# Nanobody substitutions against a Paenibacillus MpsC domain protein

The target is the Na+-translocating membrane potential-generating system MpsC domain-containing protein from Paenibacillus.

Target sequence: MNKEEEQAFRYTRELLMKSLLPELAAYLKESLAIEVGELFYDWGIHNASGMIVALIKNDDVPIDDYAGREEVHTQINEVTRKVQKEPVHTDSWWLGPRILIIKREGIMIPLEKELIGLGYENTLKTTKRKMEKRYLEDTTTIAPMLGKELADIYVDWDFDKDTSVIAYTFH

Starting nanobody, numbered sequentially along the chain: QVQLQESGGGLVQAGGSLRLSCAVSGITDPIAFNYWYRQAPGKQRELVAIIFLLGTEFYADSAKGRFTISRDNTKNTVYLQMDNLKPEDTAVYYCNAHVGSDDYWGQGTQVTVSS

Co-folded model of the target and the binder:
């Protein structure tokens, strides 16, 4: 698959998921009584996997005070500052021993708002995923600092709520 | 301190071409985006083109097919090649860079396209 075909495939996948995720949220509410606040989706860098992250609307998430938390937030905030702006708030927590979820809030910049208003939201997401995943993998020491081997990184945004989720998976 | 200096504007006849340059200096972080806006008298500012850190290009509909954005990373200089210019392209063109959490603006360069 050449570069242009790969880019078109990723764009088409993003459009399909944008239409399907609200139906998933409605199903979770109606069938399982789960109130979803935000839904996020991404495909792994190293392929063969995707991830859907649902943040449950309802309760304050307790702080996961895991070893290395402050340094994870420091490195995430620095990358975010260099490519967008420093988050107003960053939180993170483990889901079992192999998945680290990082939530960024208050990261949207004026150029991104303008692109969304002009109808280029999907193009913006495609570009940001490519840029931020490369930066996260190339410029941070998060995996070795946590004593883990990186498997994949997933990134998505809810622009309406000015929120983003990064998911690290480890071997 | 980050500074942007535009050049290359001027008066040109319809159908002609201009190349705008924007030299960026004083940066300590990578430039996440370089972009051009334009503003005609009495009109709202209009996004023209963007070049992202990894080289992806975006063009507003009014510029697509006629304008080309490019960047020379060794000189920290972004360019806007404007071809087949029309009188409605008359505006002050502003170079912009997003560095760190901040946006930086040039002072603008006038482009005037005569019919």
């Amino acid at each position: 698959m050449n570069k242009e075909e790969e880019q078109a495939f990723r764009y088409t996948r993003e459009l399909l998921m944008k239409s399907l995720l609200p139906e998933l949220a409605a199903y979770l509410k109606e069938s399982l009584a789960i109130e979803v606040g935000e839904l996020f989706y991404d495909w792994g860098i190293h392929n063969a996997s995707g991830m859907i992250v649902a943040l449950i609307k309802n309760d304050d998430v307790p702080i996961d005070d895991y070893a290395g938390r402050e340094e994870v937030h420091t490195q995430i905030n620095e990358v975010t500052r260099k490519v967008q702006k420093e988050p107003v708030h960053t939180d993170s927590w483990w889901l079992g021993p192999r998945i680290l979820i990082i939530k960024r809030e208050g990261i949207m910049i004026p150029l991104e708002k303008e692109l969304i208003g002009l109808g280029y939201e999907n193009t913006l997401k495609t570009t940001k995923r490519k840029m931020e995943k490369r930066y996260l993998e190339d410029t941070t020491t998060i995996a070795p600092m946590l004593g883990k081997e990186l498997a994949d990184i997933y990134v998505d945004w809810d622009f309406d709520k000015d929120t983003s989720v990064i998911a690290y998976t480890f071997h | 301190q980050v500074q942007l200096q535009e050049s290359g504007g001027g008066l040109v006849q319809a159908g002609g071409s201009l190349r705008l340059s924007c030299a960026v200096s004083g940066i300590t972080d990578p430039i996440a985006f370089n972009y051009w806006y334009r503003q005609a008298p009495g009109k709202q500012r209009e996004l023209v083109a963007i070049i992202f850190l990894l080289g992806t290009e975006f063009y507003a509909d009014s510029a697509k097919g006629r304008f080309t954005i490019s960047r020379d990373n060794t000189k920290n200089t972004v360019y806007l090649q404007m071809d087949n210019l029309k009188p409605e392209d008359t505006a002050v063109y502003y170079c912009n860079a997003h560095v760190g959490s901040d946006d930086y603006w040039g002072q603008g360069t006038q482009v005037t396209v005569s019919s």

All structures and binding outcomes here are computed predictions, not measurements.

## H98F and G100D

With H98F and G100D in CDR3, the candidate comes out behind the starting design in the prediction. Binder H98 hydrogen-bonds to the backbone of target Q84, which phenylalanine's side chain cannot do, while G100 only grazes target R81, K82 and Q84. The candidate has no reliable pose, so the cause remains uncertain.

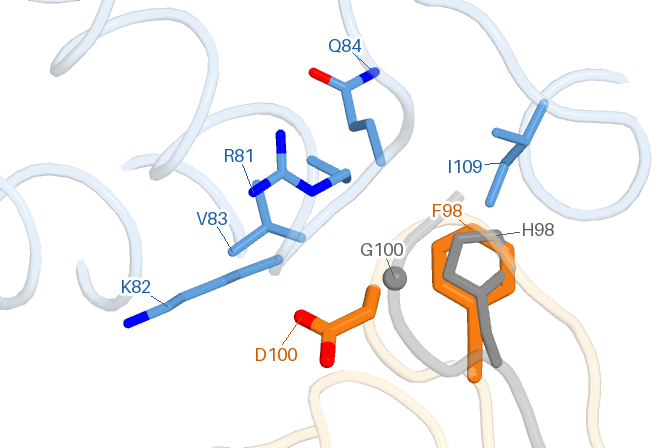
H98F and G100D near target R81, K82, Q84 and I109, with old side chains gray, new ones orange and target residues blue. Only one of the repeated predictions is pictured each time, with dashes for its possible hydrogen bonds; the text follows the consensus of the predictions, so the two can differ.

## P30Y and A32V

Predicted binding is greatly reduced by P30Y and A32V in CDR1. The original proline and alanine rest against target K82 and V83, respectively. Larger side chains may crowd this spot, but no dependable pose emerges to confirm that.

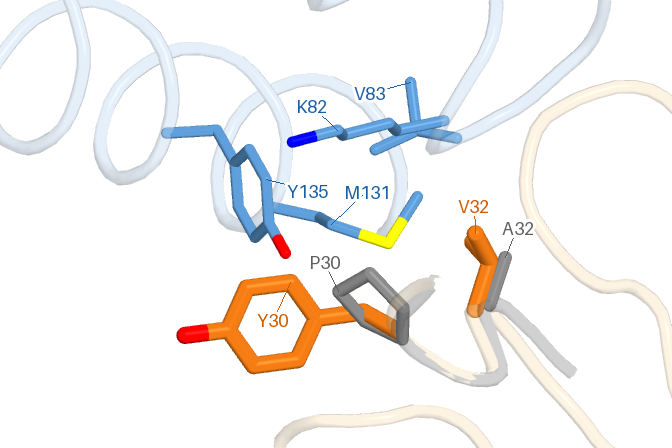
P30Y and A32V, overlaid on the earlier pose, near target K82 and V83.

## L54N

L54N in CDR2 is predicted to be very harmful. The leucine lies against target M131 and R134, and without it the binder cannot be placed with confidence. A shorter, polar asparagine is probably a poor partner for methionine and the hydrocarbon stem of arginine.

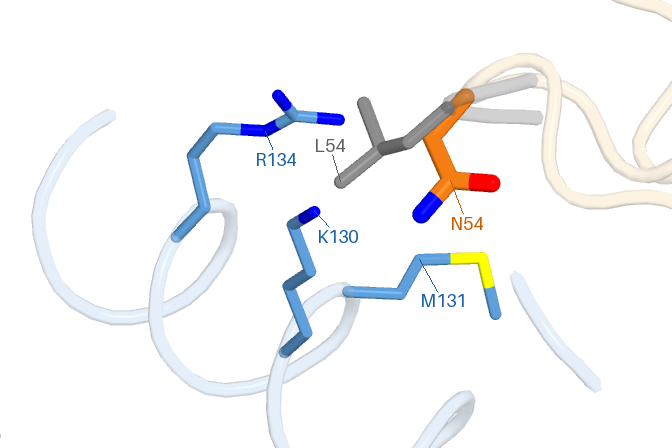
L54N beside target K130, M131 and R134.

## L53E and G100N

The candidate carrying L53E in CDR2 and G100N in CDR3 outperforms the starting design in silico. Where L53 packed against target M131 and Y135, glutamate forms a salt bridge with R134 and a hydrogen bond to Y135. Binder N100 only brushes target R81 and K82.

Elsewhere, binder T56 gains a hydrogen bond to target T127, and binder D29 loses both its salt bridge with target R81 and its proximity to the like-charged E78. E53 is a plausible source of the improvement, though it is not tested alone. Both substitutions enter the running best.

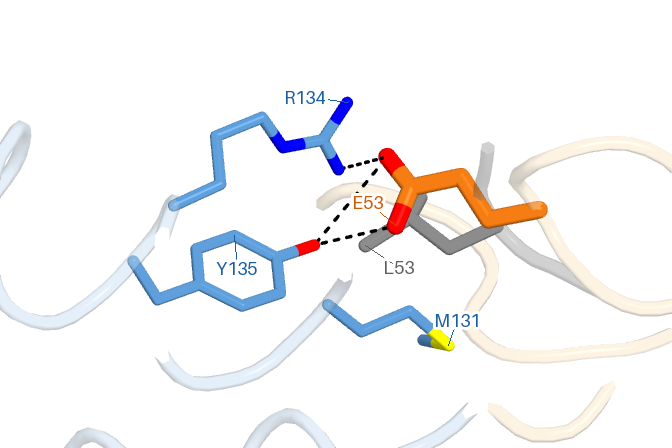
L53E beside target M131, R134 and Y135.

## F33L and I50F

F33L in CDR1 and I50F in CDR2 together underperform the running best by a wide margin in silico. Binder F33 covers target I109 and L111, whereas leucine reaches only L111. Binder I50 spans target L111 and L115, whereas phenylalanine keeps only L115. Both replacements are hydrophobic, which suggests that shape also matters on this patch.

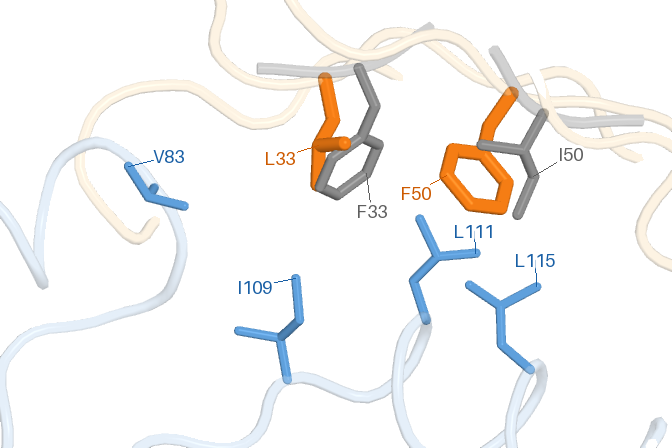
F33L and I50F near target I109, L111 and L115.

## E53Q and S101D

Pairing E53Q in CDR2 with S101D in CDR3 sharply reduces predicted binding. Glutamine lacks the charge that binder E53 uses to pair with target R134. Aspartate adds a charge where binder S101 hydrogen-bonds to the backbone of target R81, not far from the acidic E86. Either change could be responsible, and the pose is too uncertain to tell.

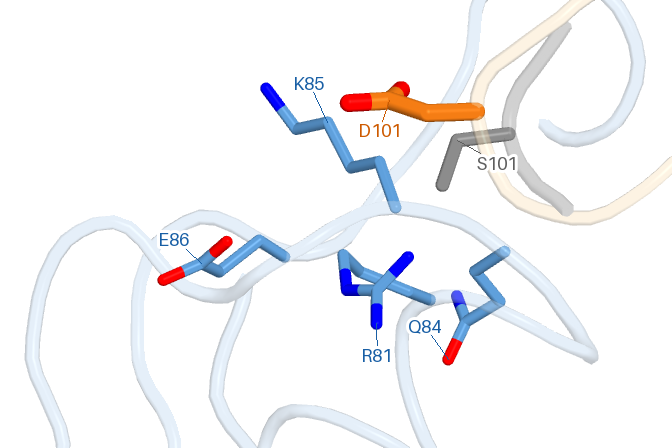
S101D, overlaid on the earlier pose, near target R81, K85 and E86.

## Y59F and N100W

This candidate, with Y59F in CDR2 and N100W in CDR3, comes out far behind in the prediction. Binder residue 59 keeps its backbone hydrogen bond to target Y120. The tryptophan presses against target E78, R81 and K82, much more contact than asparagine made. A bulky ring may suit this charged surface poorly, but the contacts alone do not explain the loss.

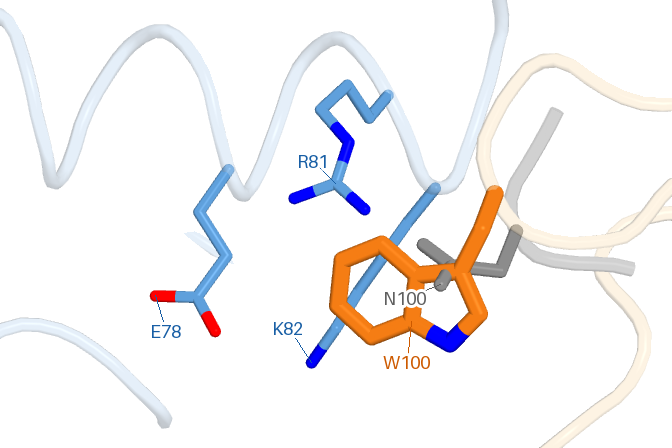
N100W beside target E78, R81 and K82.

## L54P and N100T

The combination of L54P in CDR2 and N100T in CDR3 is predicted to be harmful. Binder L54 packs against target K130 and M131, while proline holds no lasting contact. The threonine does settle against target R81, but binder T56 and Y59 lose their hydrogen bonds to target T127 and Y120. Proline may be disturbing the surrounding loop.

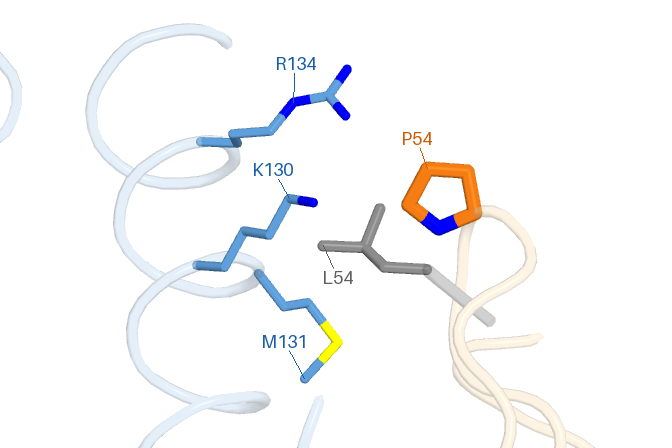
L54P near target K130, M131 and R134.

## L54N alongside E53 and N100

Made on the running best, which now carries E53 and N100, L54N reduces predicted binding. The asparagine still touches target M131 but loses K130, and the hydrogen bond from binder T56 to target T127 disappears. Its showing in both backgrounds suggests that this position needs leucine's nonpolar reach.

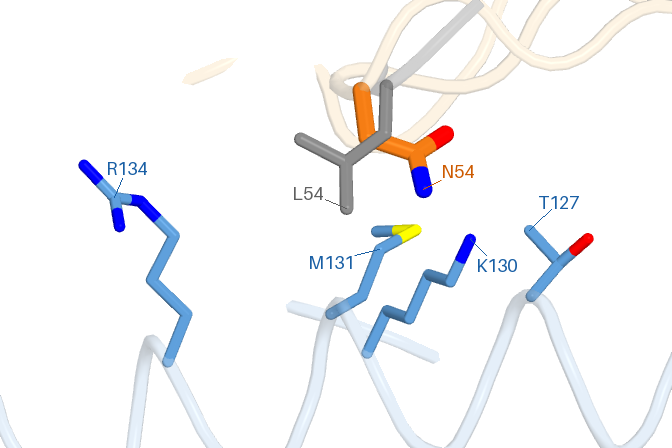
L54N near target T127, K130 and M131.

## F58I

Predicted binding is improved by F58I in CDR2. Isoleucine keeps the phenylalanine's contacts with target L115, Y120 and T123 and gives up L124, while binder A32 regains contact with target V83. A smaller hydrophobic side chain may let the binder seat more comfortably, although the contacts do not establish this. I58 joins the running best.

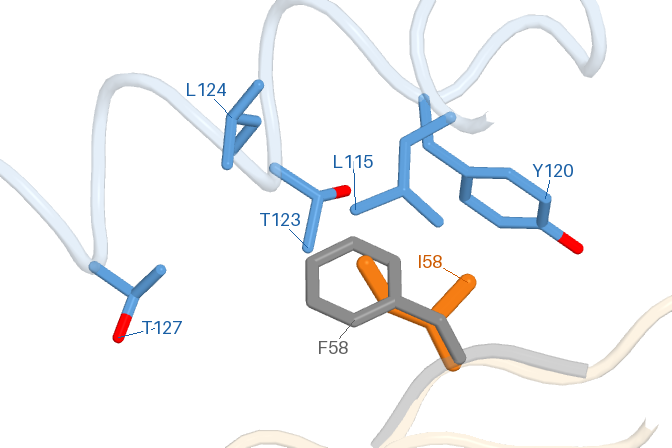
F58I among target L115, Y120, T123 and L124.

## F52H and Y59N

F52H and Y59N, both in CDR2, leave the candidate far behind in the prediction. Binder F52 lies across target L124, T127 and M131, a largely nonpolar surface that probably suits histidine less well. Y59 bonds to target Y120 through its backbone, but its ring could also support the loop. No trustworthy pose is available to separate these effects.

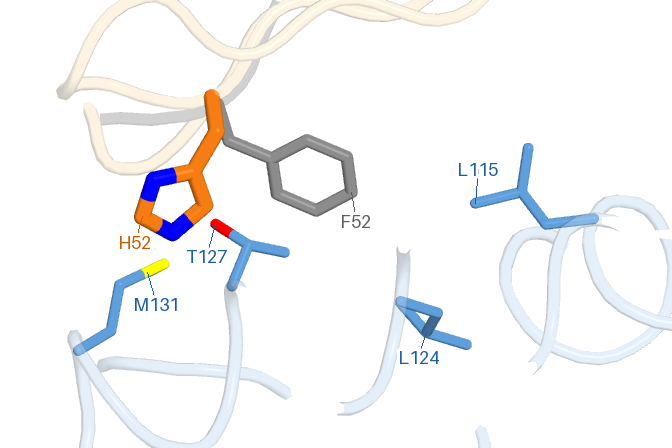
F52H, overlaid on the earlier pose, near target L124, T127 and M131.

## A32K and Y35K

Introducing A32K and Y35K in CDR1 is predicted to be very harmful. Binder A32 and Y35 contact target V83 and L111, respectively, and the candidate has no well-defined pose. Burying charged lysines against these hydrophobic residues would likely be costly, and target R81 and K82 could also repel K32.

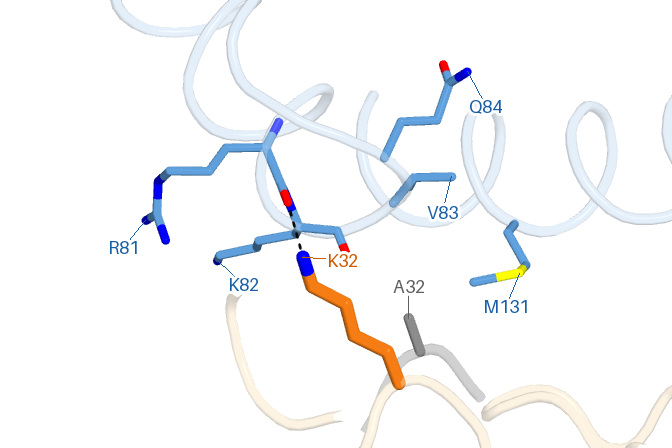
A32K near target R81, K82 and V83.

## I58F and S101E

With I58F in CDR2 and S101E in CDR3, the candidate underperforms in silico. The phenylalanine reaches target L124 again, while binder F52 loses it. The glutamate keeps the backbone hydrogen bond to target R81 and packs against R81 and K85, but sits near the like-charged E86. The reversion undoes a predicted gain, so repulsion need not be the explanation.

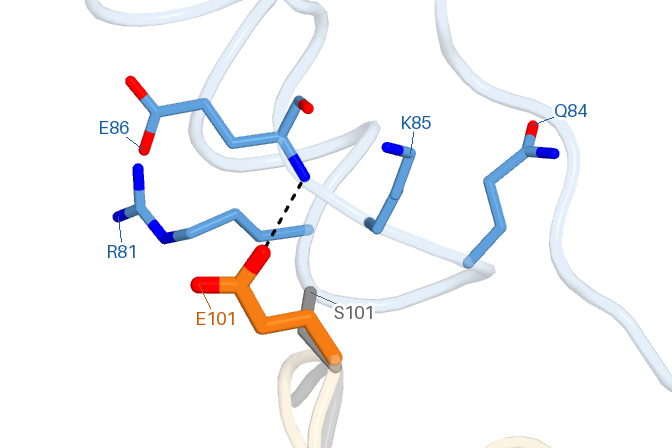
S101E near target R81, K85 and E86.

## I58L and S101G

I58L in CDR2 and S101G in CDR3 bring the candidate out ahead in the prediction. Leucine touches the same target residues as isoleucine: L115, Y120 and T123. Glycine gives up serine's packing against target K85 but retains the backbone hydrogen bond to R81, and binder N100 now packs against and hydrogen-bonds to R81. Glycine's flexibility may help position N100, though neither substitution is isolated. Both are carried into the running best.

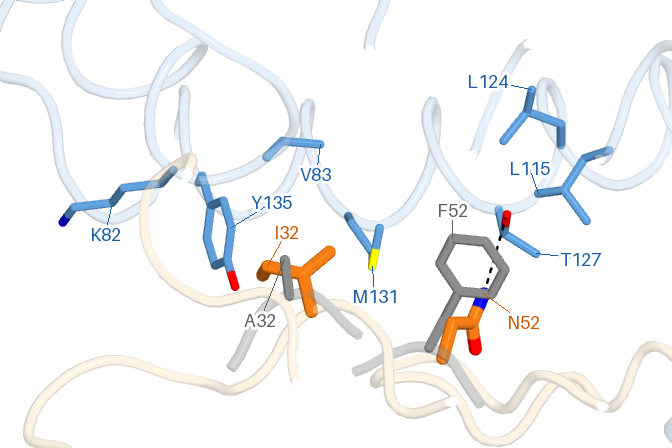

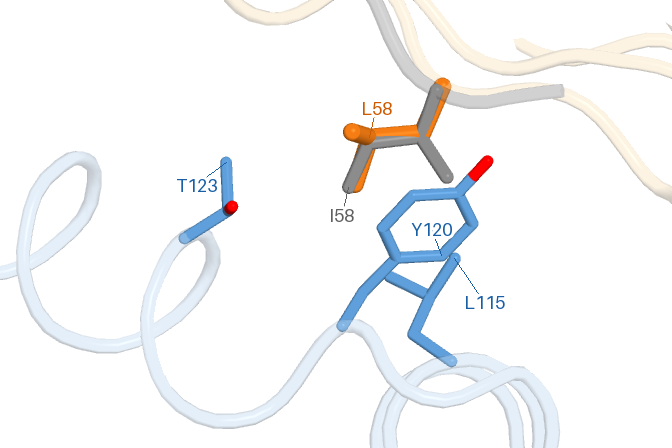

I58L among target L115, Y120 and T123.

## L58R

L58R in CDR2 is predicted to be harmful. Arginine keeps contact with target Y120 and T123 and adds a hydrogen bond to T123, but loses L115. Binder T56 and N100 also lose their hydrogen bonds to target T127 and R81. The new polar contact apparently cannot replace leucine's hydrophobic fit.

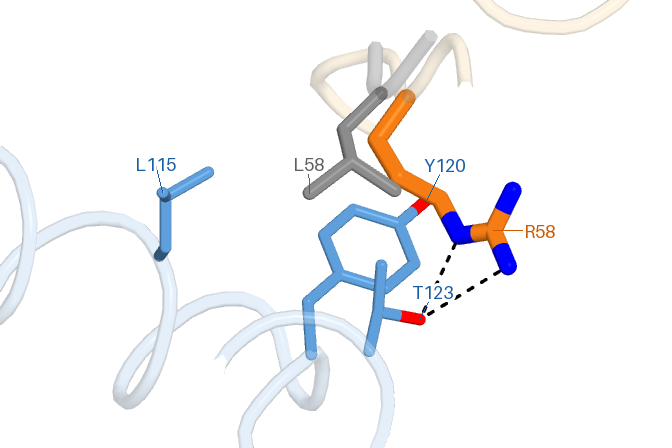
L58R near target L115, Y120 and T123.

## The resulting design

The overall best carries L53E, F58L, G100N and S101G. Its predicted binding is greatly improved over the start, and its interface is modelled with confidence.

Final sequence: QVQLQESGGGLVQAGGSLRLSCAVSGITDPIAFNYWYRQAPGKQRELVAIIFELGTELYADSAKGRFTISRDNTKNTVYLQMDNLKPEDTAVYYCNAHVNGDDYWGQGTQVTVSS

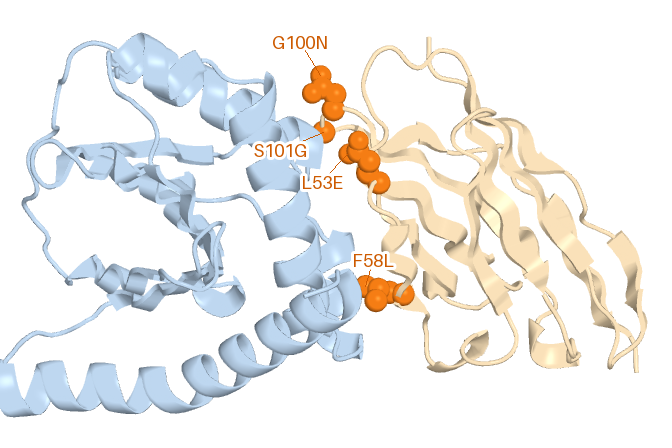
The whole final complex, with the target pale blue, the binder pale orange and side chains that differ from the start as orange spheres.

## What this target wants

The predictions favor close hydrophobic coverage of the target. Binder F33, Y35, L47 and I50 gather around target I109, L111 and L115, while the small A32 meets V83. Binder F52 and L54 cover the helix bearing target L124, T127, K130 and M131. At binder position 58, a branched aliphatic side chain is favored against target L115, Y120 and T123.

Polar contacts surround this core. Binder Y37 hydrogen-bonds to target E114, T56 to T127, and H98 to the backbone of Q84. Binder E53 bonds to target Y135, although its earlier salt bridge with R134 is absent from the final model. Binder N100 and the backbone of G101 hold target R81.

The predictions argue most directly against asparagine at 54 and arginine or phenylalanine at 58. Paired substitutions give less certain warnings against larger residues at 30 and 32, lysine at 35, reshaping 33 and 50, polar residues at 52, proline at 54, tryptophan at 100 and acidic residues at 101. Added contact alone is no assurance of better predicted binding.